Target, the ATP synthase epsilon chain: MSALKVELVAADRKVWEGEAASVSARSIDGELGILPGHTPLLGVLVTGDVRIHTGGGTETVTIDSGFLSVDHDRVVIVADNVDAASLTSAQTA

Starting binder, an antibody Fv: VH: QVQLVQSGAEVKKPGASVKVSCKAFGYTSTNDVSHWVRQAPGQGLEWVGWIIFLVGLTNYAQKFQGRVTMTRDTSISTAYMELSRLRSDDTAVYYCARLIAGPSGNYIWGQGTMVTVSS VL: DIQMTQSPSSVSASVGDRVTIACRASESVSSLLNWYQQRPGKAPQLLIYAASSLQSGVPSRFSGSGSGTDFTLTINSLQPEDFATYYCQQFPSEPFTFGGGTKLEIK

The site is a largely hydrophobic surface of strands, including V9, L42, V44, F67, V76 and V78, with loop residues A11 and I28 and the acidic D29, D71 and D80. Target residues have no prefix. Binder residues carry H: or L: for the heavy or light chain, numbered sequentially along each.

All structures and outcomes here are predictions, with no affinity measurements behind them. Each mutant is made from, and compared with, the best design so far, called the incumbent.

## H:N31E

H:N31 in CDR-H1 rests against F67, A79 and D80. What does glutamate do here?

Prediction: The change is very harmful, and the mutant cannot be placed reliably on the target. A negative charge probably sits badly between a hydrophobic patch and the acidic D80.

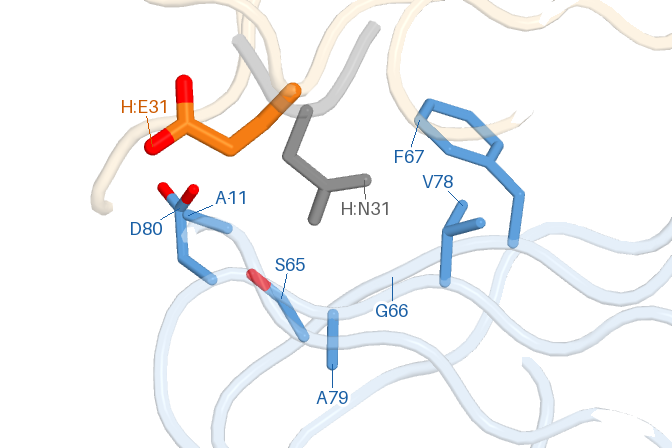
H:N31E overlaid on the incumbent's pose near F67, A79 and D80, with the old side chain gray, the new one orange and target residues blue. Throughout, dashed lines are the polar contacts of just the one model drawn; the text counts only contacts that most of the models share.

## L:S30Y

L:S30 in CDR-L1 forms a hydrogen bond with D29. How does tyrosine compare?

Prediction: Tyrosine is harmful, leaving the binding arrangement uncertain. It retains a hydroxyl, but its ring may be too bulky for serine's place.

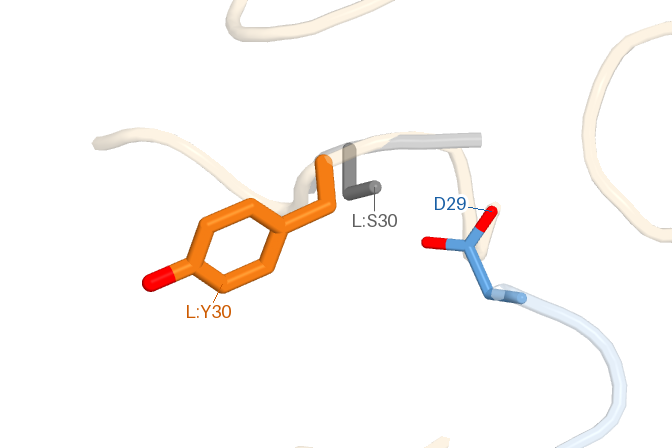
L:S30Y beside target D29.

## H:V33I

H:V33 in CDR-H1 lies against L42 and F67. What happens with isoleucine?

Prediction: This is harmful, and no dependable model of the complex emerges. Both side chains are hydrophobic and beta-branched, so the extra carbon may crowd a snug fit.

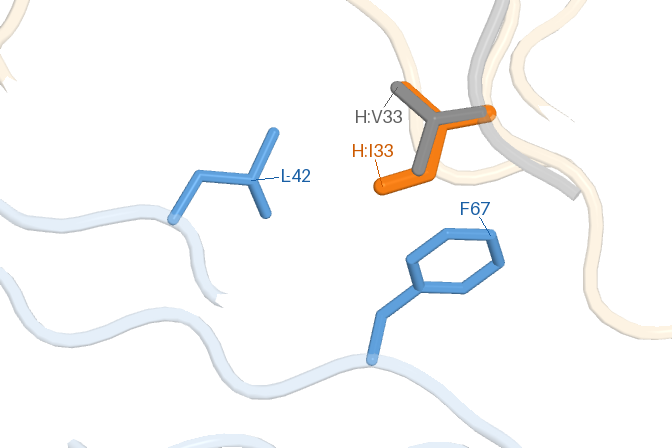
H:V33I with target L42 and F67.

## H:N31I

What if H:N31, still in contact with F67, A79 and D80, becomes isoleucine?

Prediction: The change is very helpful, and this mutant becomes the incumbent. H:I31 presses against F67 and A79. A nonpolar side chain seems to suit this patch better than either a polar amide or charged glutamate, which are costly to take out of water.

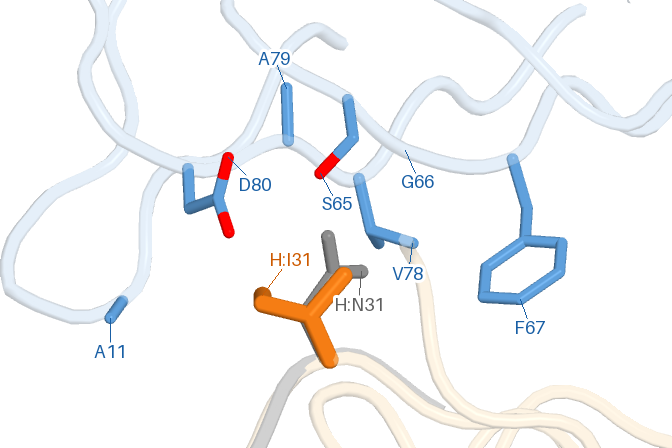
H:N31I among target F67, A79 and D80.

## H:L54K

H:L54 in CDR-H2 touches V9, A11 and V78. How does lysine fare?

Prediction: Lysine is harmful, although it keeps those contacts and adds a hydrogen bond to the A11 backbone. The cost of holding a charge near nonpolar residues probably outweighs that bond.

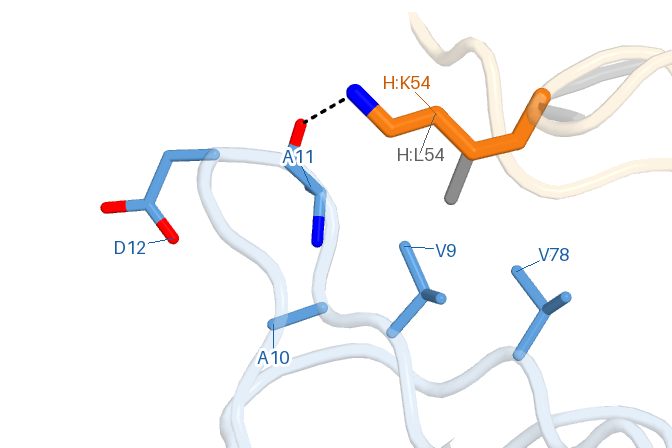
H:L54K near target V9, A11 and V78.

## H:A101L

In the incumbent, H:A101 in CDR-H3 sits against S65 and F67. What follows from changing it to leucine?

Prediction: The effect is harmful. Leucine reaches G66 as well, but H:I31 loses contact with F67. The larger side chain may compete with H:I31 for room around that ring.

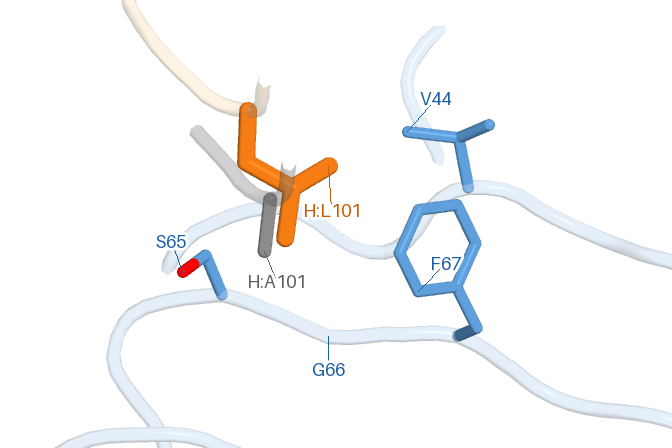
H:A101L beside target S65, G66 and F67.

## H:N59D

H:N59 in CDR-H2 only grazes D71. Does a switch to aspartate matter?

Prediction: It is very harmful, and the complex is no longer modelled with confidence. Since the side chain's shape hardly changes, repulsion from D71 is a likely cause.

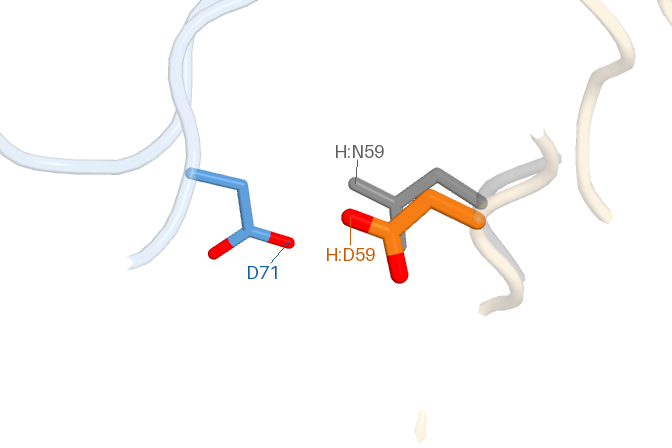
H:N59D overlaid on the incumbent's pose near target D71.

## H:D32S

H:D32 in CDR-H1 makes only glancing contact with F67. What does serine bring?

Prediction: Serine is helpful and is carried forward. Its contact with F67 is just as faint, so packing does not explain the gain. Removing a charge beside the hydrophobic surface may be what counts.

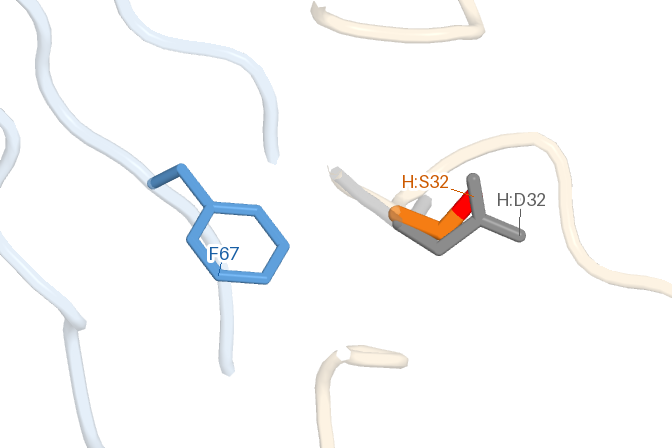
H:D32S next to target F67.

## H:L54F

How does phenylalanine do in place of H:L54, against V9, A11 and V78?

Prediction: This change is very harmful. The ring adds contacts with A10 and D12, while H:I31 loses A79 and H:I52 loses V78. Its bulk appears to disturb neighboring packing; taken with lysine, this suggests a position sensitive to both shape and charge.

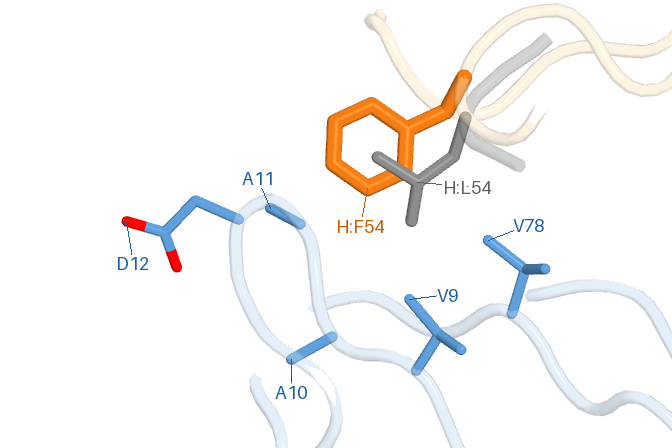
H:L54F with target V9, A10, A11, D12 and V78.

## H:G105L

H:G105 in CDR-H3 has no consistent contact with the target. What comes of placing leucine there?

Prediction: The change is helpful and joins the incumbent. H:L105 only brushes V44, which explains little by itself. It may cover some hydrophobic surface or restrain a loop that glycine leaves flexible.

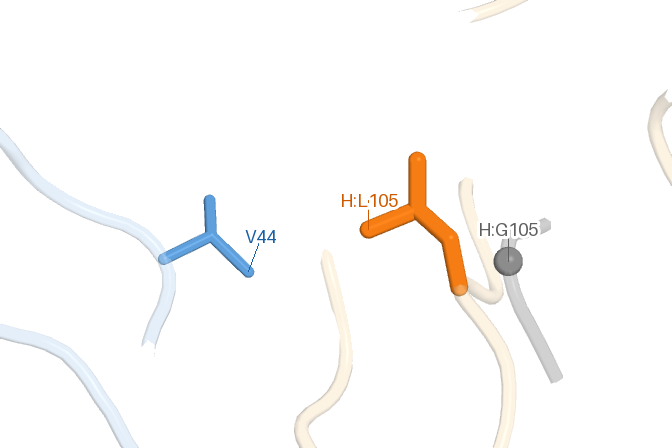
H:G105L near target V44.

## H:T30R

H:T30 in CDR-H1 lightly touches A11. What is the effect of arginine?

Prediction: Arginine is harmless but no improvement, so threonine stays. A hydrogen bond forms with the A11 backbone, perhaps worth no more than the bonds to water it replaces.

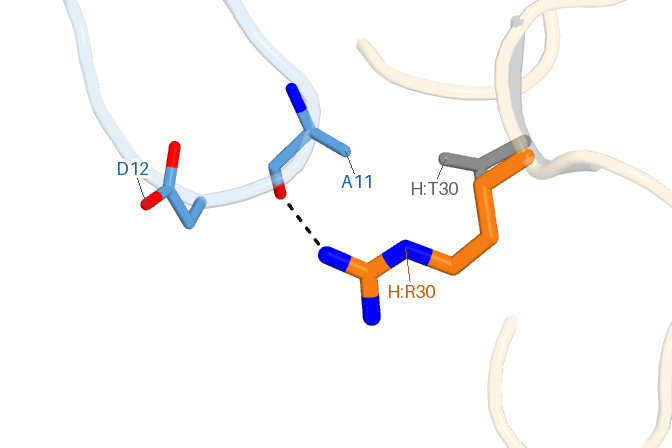
H:T30R beside target A11 and D12.

## L:F96Y

L:F96 in CDR-L3 leans on L42. What happens when its ring gains the hydroxyl of tyrosine?

Prediction: The swap is harmless, and the incumbent stands. Tyrosine makes only marginal contact with L42, suggesting some tolerance for looser packing here.

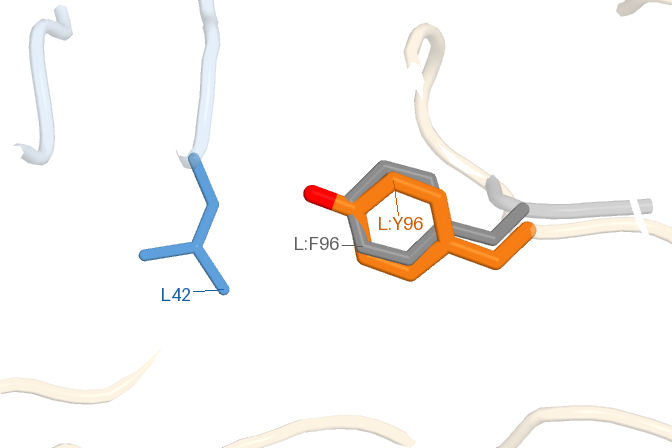
L:F96Y with target L42.

## H:H35I

H:H35 in CDR-H1 just reaches L42. How does the design respond to isoleucine?

Prediction: Isoleucine is helpful and is kept, despite having no stable target contact itself. Elsewhere, H:W50 gains contact with S69, framework residue L:Y49 meets I28, and L:P92 forms a backbone-to-backbone hydrogen bond with L42, while the bond from L:S30 to D29 disappears. The benefit is probably indirect, through a shift in how the binder sits.

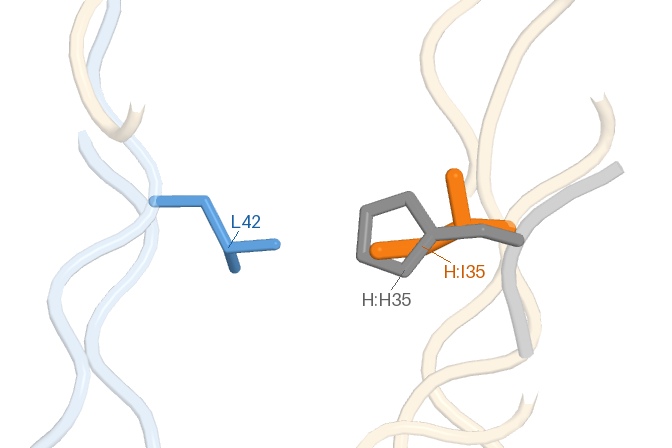
H:H35I near target L42.

## H:S104T

H:S104 in CDR-H3 skims I28. Does threonine alter anything?

Prediction: It is harmless, with no gain to carry forward. The contact with I28 remains slight, so the added methyl group probably buries little surface.

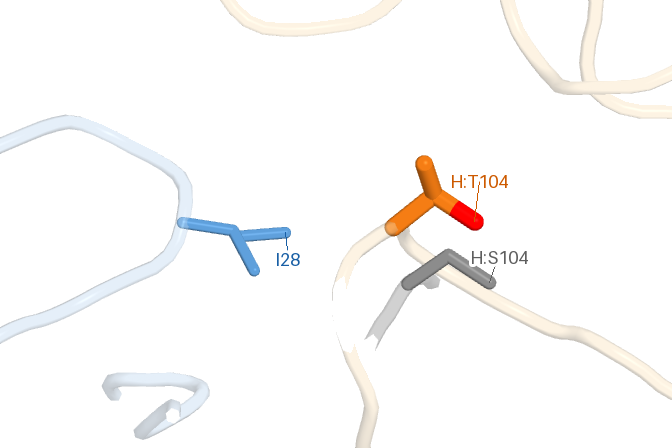
H:S104T beside target I28.

## H:L57V

H:L57 in CDR-H2 rests on V76. What if it is shortened to valine?

Prediction: Shortening is harmless, though the incumbent keeps leucine. Valine still meets V76, and either aliphatic side chain seems sufficient.

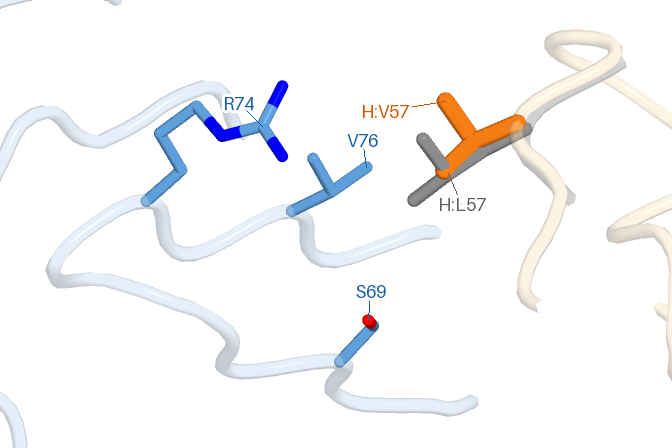
H:L57V with target S69, R74 and V76.

## H:V55L

H:V55 in CDR-H2 contacts V9 and V78. How does the longer leucine compare?

Prediction: The two come out about even, making the change harmless, and valine remains. Leucine touches the same residues, which suggests spare room but nothing further to gain.

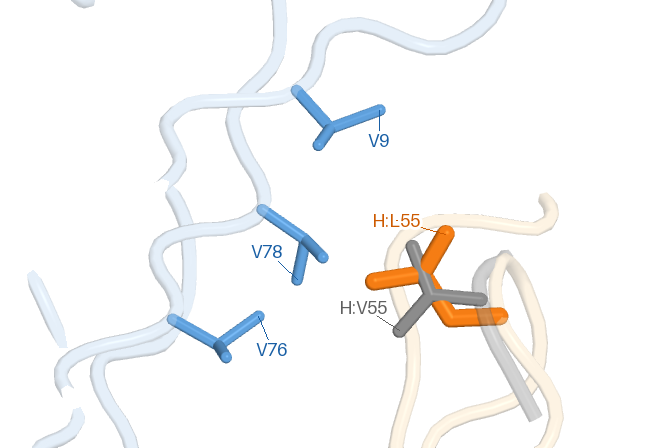
H:V55L near target V9, V76 and V78.

## H:A101G

H:A101 lies against S65 and F67. What happens when glycine removes its methyl group?

Prediction: The loss is harmless, and the incumbent is unchanged. Contact with S65 and F67 becomes faint. Given the result with leucine, staying small seems to matter more here than packing closely.

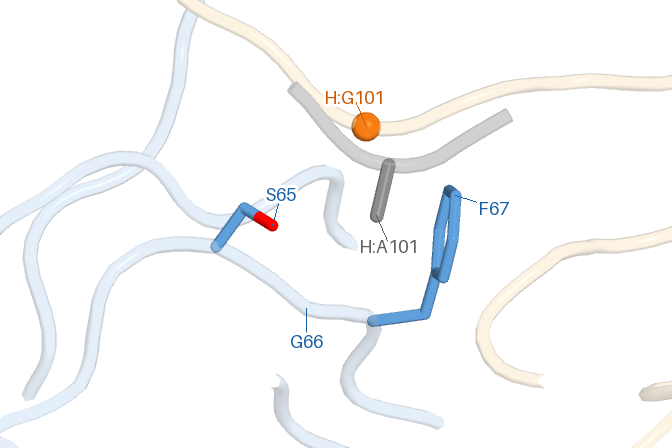
H:A101G beside target S65, G66 and F67.

The best design overall is H:N31I + H:D32S + H:H35I + H:G105L. It is predicted to bind far better than the start, and its interface is modelled with confidence.

Its sequence: VH: QVQLVQSGAEVKKPGASVKVSCKAFGYTSTISVSIWVRQAPGQGLEWVGWIIFLVGLTNYAQKFQGRVTMTRDTSISTAYMELSRLRSDDTAVYYCARLIAGPSLNYIWGQGTMVTVSS VL: DIQMTQSPSSVSASVGDRVTIACRASESVSSLLNWYQQRPGKAPQLLIYAASSLQSGVPSRFSGSGSGTDFTLTINSLQPEDFATYYCQQFPSEPFTFGGGTKLEIK

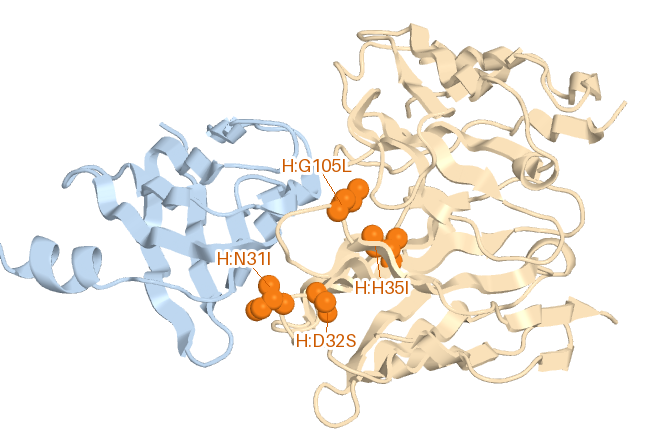
The whole final complex, with the target pale blue, the binder pale orange and side chains that differ from the start as orange spheres.

What does this target want from a binder?

The predictions favor well-fitted nonpolar side chains across its strands. H:I31, source of the largest gain, joins H:V33, H:L99 and H:A101 around F67. H:I52, H:L54, H:V55 and H:L57 cover the patch formed by V9, V76 and V78. H:W50 and L:F96 meet L42, L:F91 meets V44, and H:L105 now lies against I28 and V44. Backbone hydrogen bonds link L:P92 to L42 and L:E94 to P40.

The favored choices are isoleucine at H:31 and H:35, leucine at H:54 and H:105, valine at H:33, neutral serine at H:32 and a small residue at H:101. Either valine or leucine serves at H:55 and H:57. The predictions argue against acidic residues at H:31, H:32 and H:59, lysine at H:54, and extra bulk at H:33, H:54, H:101 and L:30. An added contact or hydrogen bond does not by itself improve predicted binding, especially when neighboring packing is lost.